The target is an HTH cro/C1-type domain-containing protein, named for a helix-turn-helix fold common in DNA-binding regulators. The site of interest combines a short helical stretch with strands and loops, and mixes hydrophobic side chains with charged ones. The binder is a nanobody (VHH), whose three variable loops are CDR1, CDR2 and CDR3.

Target sequence: MTSLAERLMQRRLELNLSQEDLARMAGVSRMAISKIEMGLTQNPRADNLFTLAKALRCSPYWLQTGKTDTTDGFPSQDLTRPRVETQTYSYPKISWVNAGNWSEAIELDNKFNTEDWISTCKNAGGNAFWLDVKGDSMTAPSGLSITEGMSILVNPDAEVLPGKLVVARLLDSNEATFKKYIEDSGKRYLKPLNPQYPLIEINGNCEIIGVVVEARIEF

Starting nanobody: EVQLVESGGGLVQPGRSLTLSCAASGFYIDFFRMGWYRQAPGKQRELVAAIRSRSTNYADSVKGRFTISRDNAKNSIYLQMNSLRPEDTALYYCARIAFSGRGRNASVWGQGTQVTVSS

The two are predicted to dock like this:
């Protein structure tokens, strides 16, 4: 009979995932996965077990116990593991302060030392993160509107092209801001979708942290 | 298309100077942290110098000898290398440094330019 450590490692390797890949997908730290695979964590929290099983596309019962869960009377050769489902990814939710300072921090664990991870089907890369929308500068009276209470997924590795929504760090205030990047008549701007706020001309006064690739709301 | 093209490498005697140039196309360098990396034979690629809008950083081994600079109008960065030593011999890469605080990779690499310092 295999152990939890062995089943986790075996399934991860079958899917060709590193510990860091699995951590991102399941919304847990790489260290948590390492401790399970080393046998140091034998009874992970149920929520972690479920997110790991989902990321590994297998039954959480099988992952925890090594046994099948065919007790409902509908047996199949596929009941040892769930069938392959849509790939999901998890990314950490961070604060706007951390987003503004992220590019100067070298230590990985400080950025990803959060328990708040949000899952999506969007593959936004290994450096992506969520931010909660603050304020109403991107709240529009019509068309695209991204309101306070929503979360935005930021991909720092996406190419910055005119028309994209971006998170930028303003160098004068060292604050991160969420705007639309536009170019007009040879000049570059950060544009709020709320017309009550002014355009910010780009003239060496900001750095682009990343491109916003998803927005979501939960009730 | 995003590209970085390095130039200015060559063979120099110890104690002499050399200026490396890197022209970027397909993106604005003032949006990003830019840098120079080097890789000596048998060693891992290491960051030599980095520049962002208002600050520069250098590896300890090159502080006081190397200066990174940028020209936003030409969309180019430069590395002035003074007091060159044999241990500075390496393939030098221009890079757009990834936002991640992991301290390792660039999102865009140039092809590299060889610098050889020998007596």
């Amino acid at each position: 009979m295999t152990s939890l450590a062995e089943r986790l490692m075996q399934r991860r390797l079958e899917l060709n995932l590193s510990q860091e890949d699995l951590a991102r997908m399941a919304g847990v730290s790489r260290m948590a996965i390492s401790k399970i695979e080393m046998g140091l964590t034998q009874n992970p929290r149920a929520d972690n077990l479920f997110t790991l099983a989902k990321a590994l596309r297998c039954s959480p019962y099988w992952l925890q116990t090594g046994k099948t869960d065919t007790t409902d009377g509908f047996p199949s050769q596929d009941l040892t593991r769930p069938r392959v489902e849509t790939q999901t990814y998890s990314y950490p939710k961070i604060s706007w302060v951390n987003a503004g300072n992220w590019s100067e921090a070298i230590e990985l664990d400080n950025k990803f030392n959060t328990e708040d991870w949000i899952s999506t089907c969007k593959n936004a890369g290994g450096n992506a993160f969520w931010l909660d929308v603050k304020g109403d500068s991107m709240t529009a009276p019509s068309g695209l509107s991204i309101t306070e209470g929503m979360s935005i997924l930021v991909n720092p590795d996406a190419e910055v092209l005119p028309g994209k929504l971006v998170v930028a760090r303003l160098l004068d205030s060292n604050e991160a801001t969420f705007k639309k990047y536009i170019e007009d008549s040879g000049k570059r701007y950060l544009k709020p979708l709320n017309p009550q706020y002014p355009l910010i001309e780009i003239n060496g006064n900001c750095e682009i942290i990343g491109v916003v690739v998803e927005a979501r709301i939960e009730f | 298309e995003v590209q970085l093209v390095e130039s200015g490498g060559g063979l120099v005697q110890p104690g002499r100077s050399l200026t490396l140039s890197c022209a970027a196309s397909g993106f604005y360098i003032d949006f990003f942290r830019m840098g120079w990396y080097r890789q000596a034979p048998g060693k891992q690629r290491e960051l030599v110098a980095a520049i962002r809008s208002r600050s520069t950083n250098y590896a300890d081994s090159v502080k006081g000898r190397f200066t990174i600079s940028r020209d936003n109008a030409k969309n180019s960065i430069y590395l002035q290398m003074n007091s060159l030593r044999p241990e500075d011999t390496a393939l030098y890469y221009c890079a757009r440094i990834a936002f991640s605080g992991r301290g390792r990779n660039a999102s865009v690499w140039g092809q590299g330019t060889q610098v050889t310092v020998s007596s």

Residues are numbered sequentially along each chain, not by an antibody scheme. All structures and changes in binding here are computed, not measured. Each round mutates the best design so far, called the template, and is compared with it.

## Round 1: Y28→P/S53→G

In CDR1, Y28 hydrogen-bonds to target E183 and rests against target R188; in CDR2, S53 touches target L171. As far as binding the target goes, Y28→P/S53→G is predicted to be detrimental, so the starting design remains the template.

The mutant cannot be placed reliably on the target, leaving no contacts to interpret. Proline restricts a backbone and glycine loosens it, so either could disturb a loop.

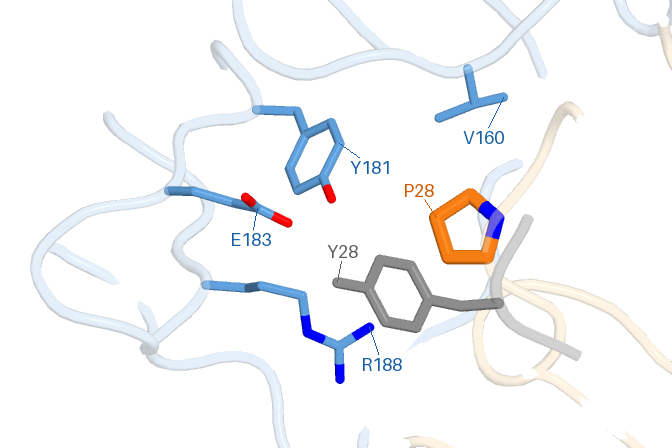
Y28→P near target Y181, E183 and R188, with the old side chain gray, the new one orange and target residues blue. Here and below, any dashes link polar atoms that lie close in one sampled model; only those that persist from model to model count as bonds in the text.

## Round 2: G101→Y

G101, in CDR3, only grazes target I106 and E107. With G101→Y, the nanobody is predicted to rank above the template as a binder, and the mutation is kept.

The tyrosine lies against target P92 and N127 and hydrogen-bonds to the backbones of target F112 and G126. Its neighbor R102 also gains a bond to that G126 backbone. The benefit could come from added contact, from a steadier loop once glycine is gone, or both.

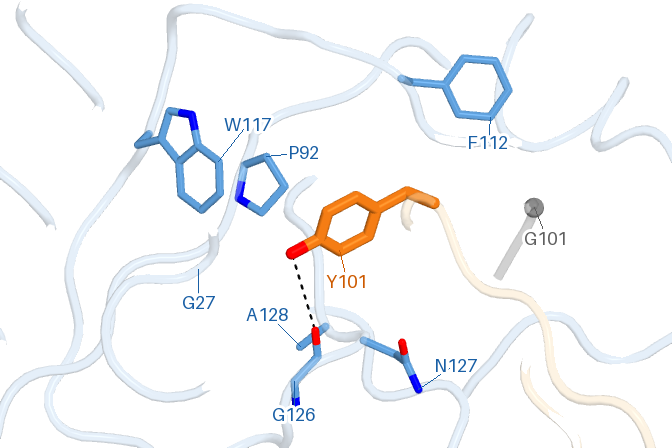
G101→Y near target P92, F112, G126 and N127, with the old binder laid onto the new pose.

## Round 3: R102→P

R102 in CDR3 hydrogen-bonds to the backbone of target G126. Introducing R102→P is expected to lower binding, and the template keeps its arginine.

Proline makes only glancing contact with target I106 and L108, and binder Y101 comes away from target N127. The hydrogen bond goes too, but the cost may lie in proline's ring forcing an awkward shape on the loop.

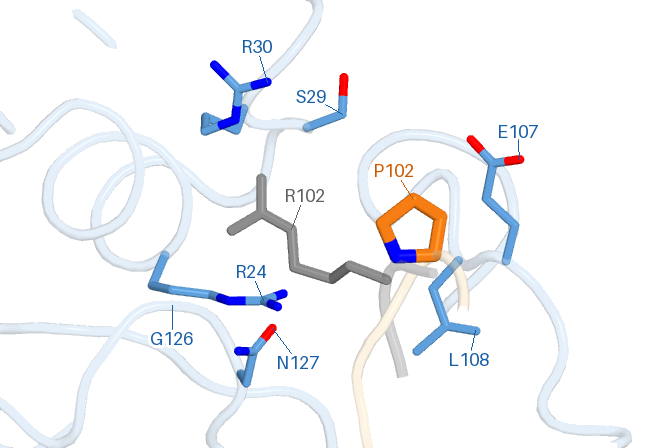
R102→P with target L108, G126 and N127.

## Round 4: N105→Y

N105, further along CDR3, has no lasting contact with the target. For binding, N105→Y is computed to be beneficial, and it joins the template.

Y105 lies against target N127 and D157 and hydrogen-bonds to D157. The pose shifts: binder F32 reaches target I208 and binder S100 settles against target N127, while binder F99 leaves target A99, F129 and P156. A larger side chain with a polar tip probably bridges a gap that asparagine cannot.

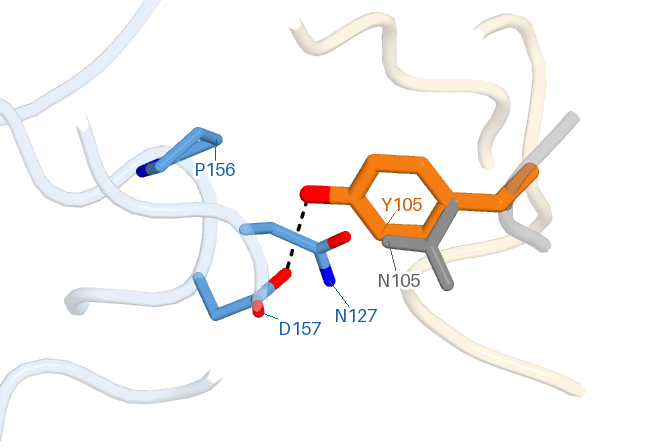
N105→Y with target N127, P156 and D157.

## Round 5: F31→I/R54→S

F31 in CDR1 contacts target V160, Y181, R188, I202 and I208, and pairs its backbone with that of I208. R54 in CDR2 forms a salt bridge with target D172. With F31→I/R54→S, the modelled binder ranks above the template, and both mutations carry forward.

I31 keeps only the packing and backbone bond with target I208, and S54 has no stable partner. Binder R52 gains contact with target L171, while binder Y28 loses its bond to target E183. These contacts do not explain the gain, and neither mutation can be credited alone.

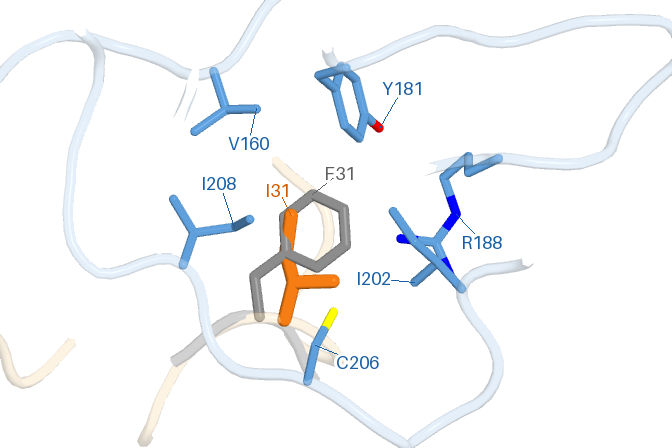
F31→I among target V160, Y181, I202 and I208.

## Round 6: Y28→V/F99→I

Binder Y28 leans on target R188, and F99 in CDR3 sits against the target's helical W102 and S103. Introducing Y28→V/F99→I lowers predicted binding, so the pair is dropped.

V28 scarcely reaches target R188, I99 retains both helix contacts, and binder F32 slips from target I208 to V160. Both mutations replace a flat ring with a β-branched side chain, which may fit less well, but their effects cannot be separated.

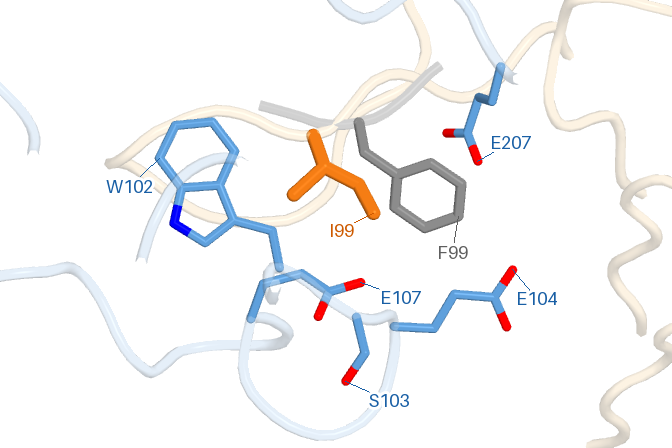
F99→I beside target W102, S103 and E104.

## Round 7: R96→E

R96, at the base of CDR3, forms a salt bridge with target E159. In terms of predicted binding, R96→E is strongly detrimental, and the template stands.

The glutamate finds no steady contact. Reversing the charge removes an attraction and probably adds repulsion from target E159. Because the mutation comes alone, the large loss can be assigned to this position.

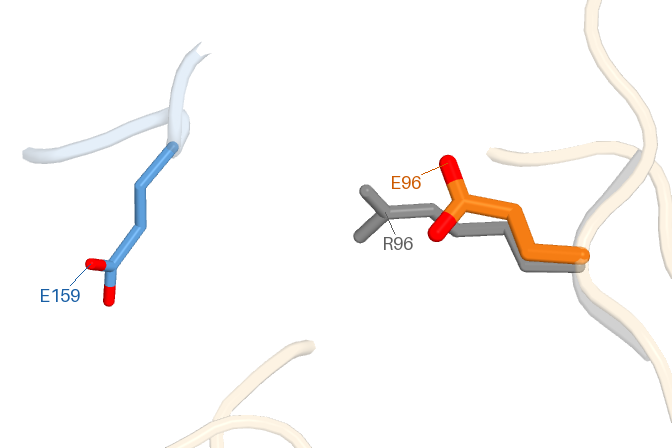
R96→E with target E159.

## Round 8: Y101→F

Binder Y101 now touches target P92, I94, W102, W117 and N127 and hydrogen-bonds to the backbone of target G126. With Y101→F, the binder is expected to rank alongside the template, which stays unchanged.

Phenylalanine keeps target P92, W117 and N127 but loses the hydrogen bond. The tyrosine hydroxyl therefore seems dispensable.

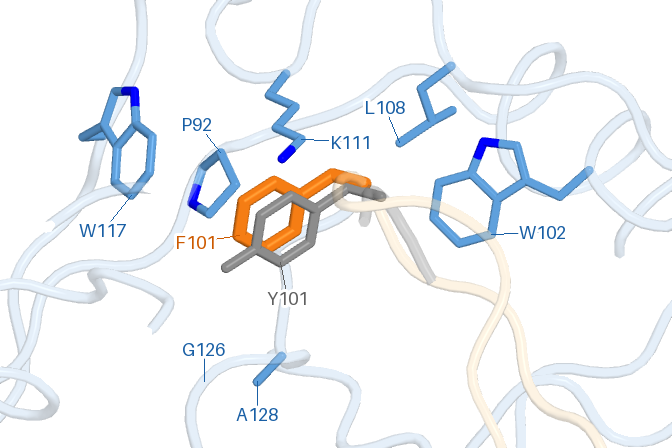
Y101→F among target P92, W102, W117 and G126.

## Round 9: Y101→A

This mutation removes the whole ring of binder Y101 from the patch around target P92 and W117. Introducing Y101→A is predicted to leave binding essentially intact; the template retains tyrosine.

Alanine touches only target P92, so a long list of contacts need not mean a large contribution. The gain in round 2 may owe more to replacing glycine than to adding a ring, or later mutations may have made the ring redundant.

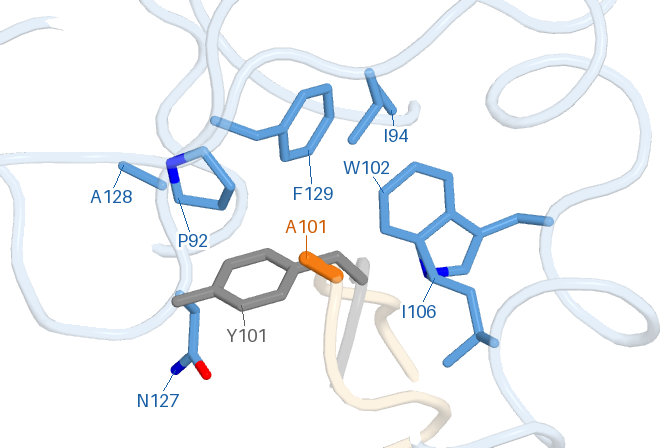
Y101→A among target P92, I94, W102 and N127.

## Round 10: I31→E/R102→L

Binder I31 meets target I208 through packing and a backbone bond, while binder R102 touches and hydrogen-bonds to target G126. As far as computed binding goes, I31→E/R102→L is neutral and is not adopted.

E31 preserves both interactions, touches target Y181, R188 and I202, hydrogen-bonds to Y181 and forms a salt bridge with R188. L102 trades target G126 for M25. The cost of stripping water from glutamate may cancel its new bonds, or the mutations may offset each other.

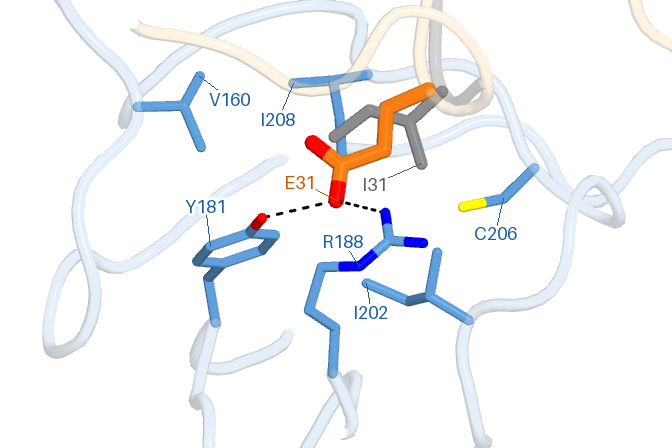
I31→E near target Y181, R188 and I208, with the old binder laid onto the new pose.

## Round 11: Y28→P

Binder Y28, resting on target R188, now changes on its own. With Y28→P, the design ranks level with the template in predicted binding, and tyrosine stays.

Proline only brushes target Y181 and R188, while binder I31 and F32 pick up target Y181 and V160, respectively. The ring at 28 appears unnecessary. Suspicion thus falls on S53→G in round 1, though the template has since changed, and on F99→I in round 6, though valine at 28 is untested alone.

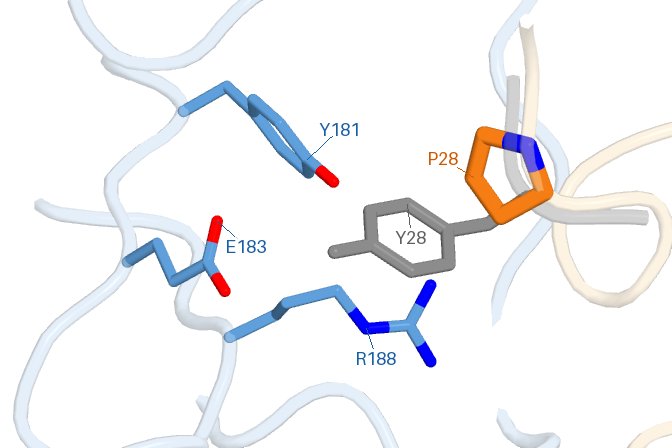
Y28→P with target Y181, E183 and R188.

## Round 12: Y105→S

Binder Y105 lies across target N127 and D157 and hydrogen-bonds to the latter. Introducing Y105→S is expected to weaken binding, so it is set aside.

Serine hydrogen-bonds to target N127 but loses D157 and the packing. The pose shifts, and binder R52 no longer packs against target L171 and E207. Like the original asparagine, serine is probably too small to engage both target loops.

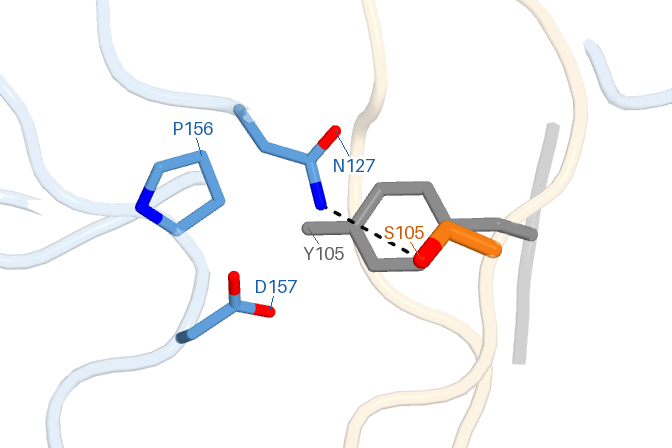
Y105→S with target N127, P156 and D157.

## Round 13: R102→L

Binder R102 contacts target G126 and bonds to its backbone. For modelled binding, R102→L alone is neutral, and the template is unchanged.

Leucine merely skims target N110, K111, G126 and N127. Since the hydrogen bond can go without evident cost, the loss in round 3 more plausibly reflects proline's backbone constraint. The result also suggests that I31→E is roughly neutral in round 10.

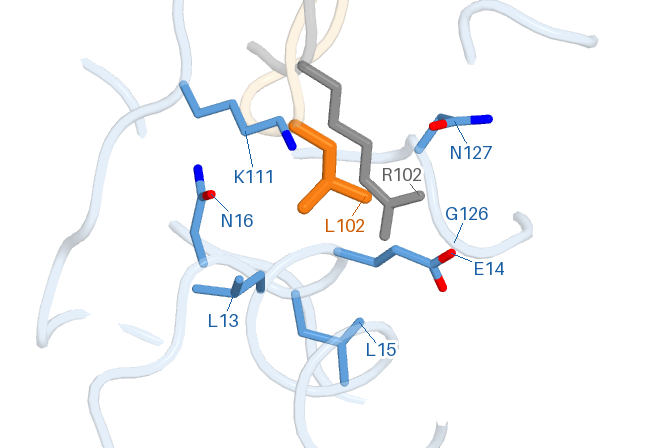
R102→L near target K111, G126 and N127.

## Round 14: Y105→H

The ring of binder Y105 spans target N127 and D157. With Y105→H, the binder is predicted to rank alongside the template, which keeps tyrosine.

Histidine packs against both target residues and hydrogen-bonds to each. Tyrosine and histidine thus fare better here than asparagine and serine, suggesting a preference for a ring that can hydrogen-bond.

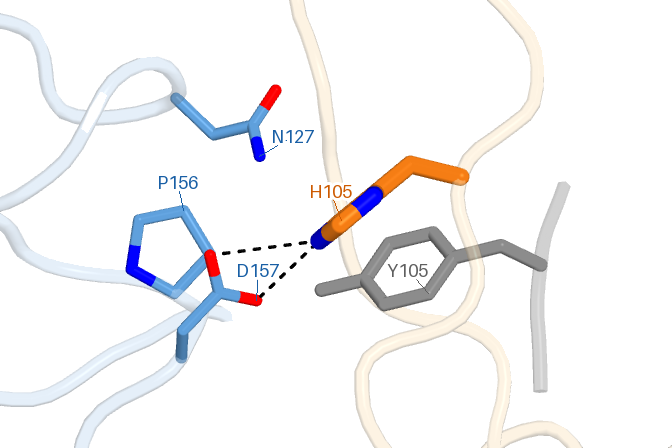
Y105→H with target N127, P156 and D157.

## Round 15: F32→L/Y101→F

F32 in CDR1 presses against target I208, and binder Y101 occupies the patch around target P92 and W117. Introducing F32→L/Y101→F reduces computed binding, and neither mutation is kept.

L32 hardly reaches target I208. F101 contacts target P92, W117 and N127 and makes a backbone bond with target F112. Because Y101→F alone is neutral on this template, F32→L is the likely cause, perhaps because leucine covers less of the hydrophobic surface.

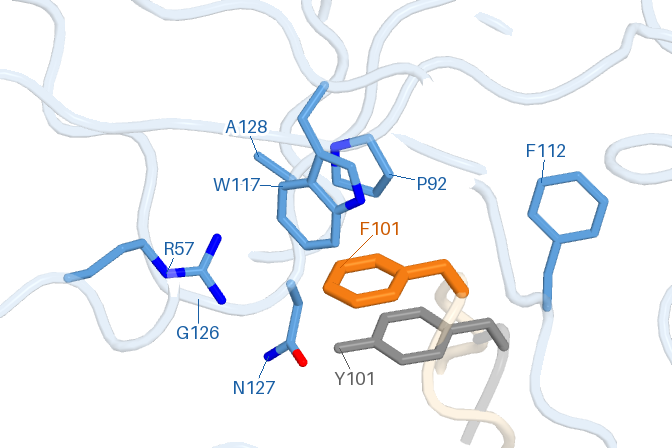
Y101→F among target P92, F112, W117 and N127.

## Round 16: Y28→N/F99→H

Binder Y28 touches target R188, and binder F99 touches target W102 and S103. As far as binding goes, Y28→N/F99→H is predicted to be neutral, leaving the template in place.

N28 has little contact with target R188. H99 stays against target W102, and binder R33 and R52 gain contacts with target E104. Compared with round 6, this hints that a flat ring suits position 99 better than a branched chain, although both rounds also alter position 28.

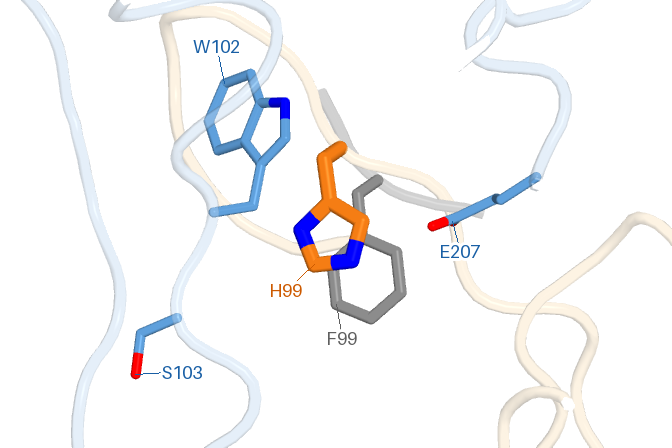
F99→H beside target W102, S103 and E207.

## Round 17: R52→Y/S100→F

R52 in CDR2 forms a salt bridge with target E207 and touches target L171, close to the like-charged target R169. S100 in CDR3 rests on target N127 and hydrogen-bonds to its backbone. With R52→Y/S100→F, predicted binding falls far below the template's, and the pair is discarded.

The pose shifts, Y52 only grazes target S103, R169 and E207, and F100 meets target L15 and R57 instead of N127. Losing the salt bridge, crowding a small residue's space, or both could be responsible.

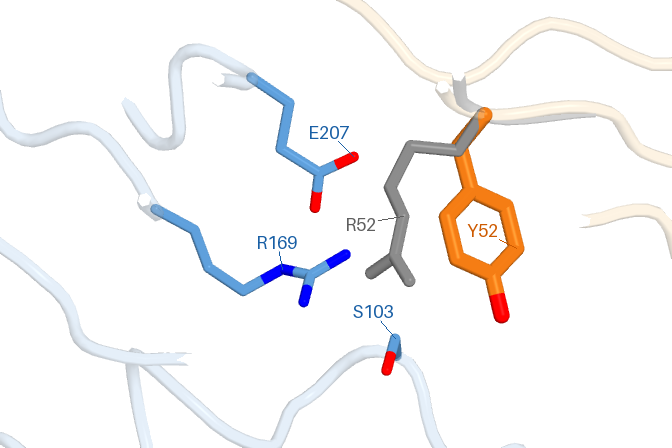
R52→Y near target S103, R169 and E207, with the old binder laid onto the new pose.

## What this target wants

The best design is the template from round 5, carrying F31→I/R54→S/G101→Y/N105→Y. Its predicted binding ranks far above that of the start, and its interface is modelled with confidence.

Final nanobody: EVQLVESGGGLVQPGRSLTLSCAASGFYIDIFRMGWYRQAPGKQRELVAAIRSSSTNYADSVKGRFTISRDNAKNSIYLQMNSLRPEDTALYYCARIAFSYRGRYASVWGQGTQVTVSS

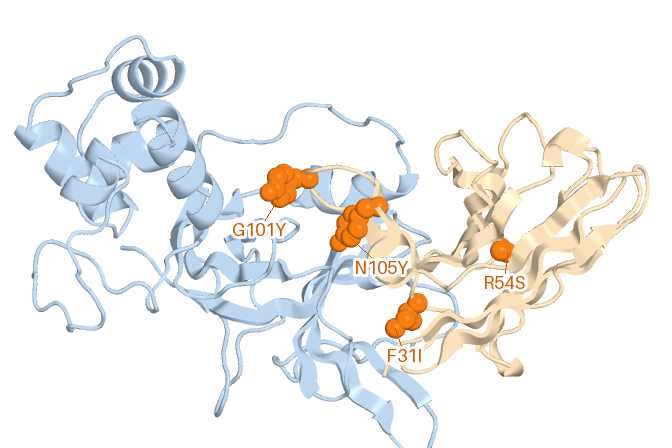
The whole final complex, with the target pale blue, the binder pale orange and side chains that differ from the start as orange spheres.

The predictions favor positive charge facing the target's glutamates: most clearly binder R96 opposite E159, and possibly binder R52 opposite E207. They also favor a hydrogen-bonding ring, tyrosine or histidine, at binder position 105, between target N127 and D157. Paired mutations give more tentative support to phenylalanine at 32 against target I208, a flat ring at 99 against target W102, and serines at 53 and 100.

Binder positions 28, 101 and 102 are more forgiving, and position 31 keeps its backbone bond to target I208 with every side chain tried. Extra contacts at these positions do not reliably improve predicted binding. The choices to avoid are a negative charge at 96, a small side chain at 105, glycine at 101, proline at 102, and bulky aromatics at 52 and 100 together.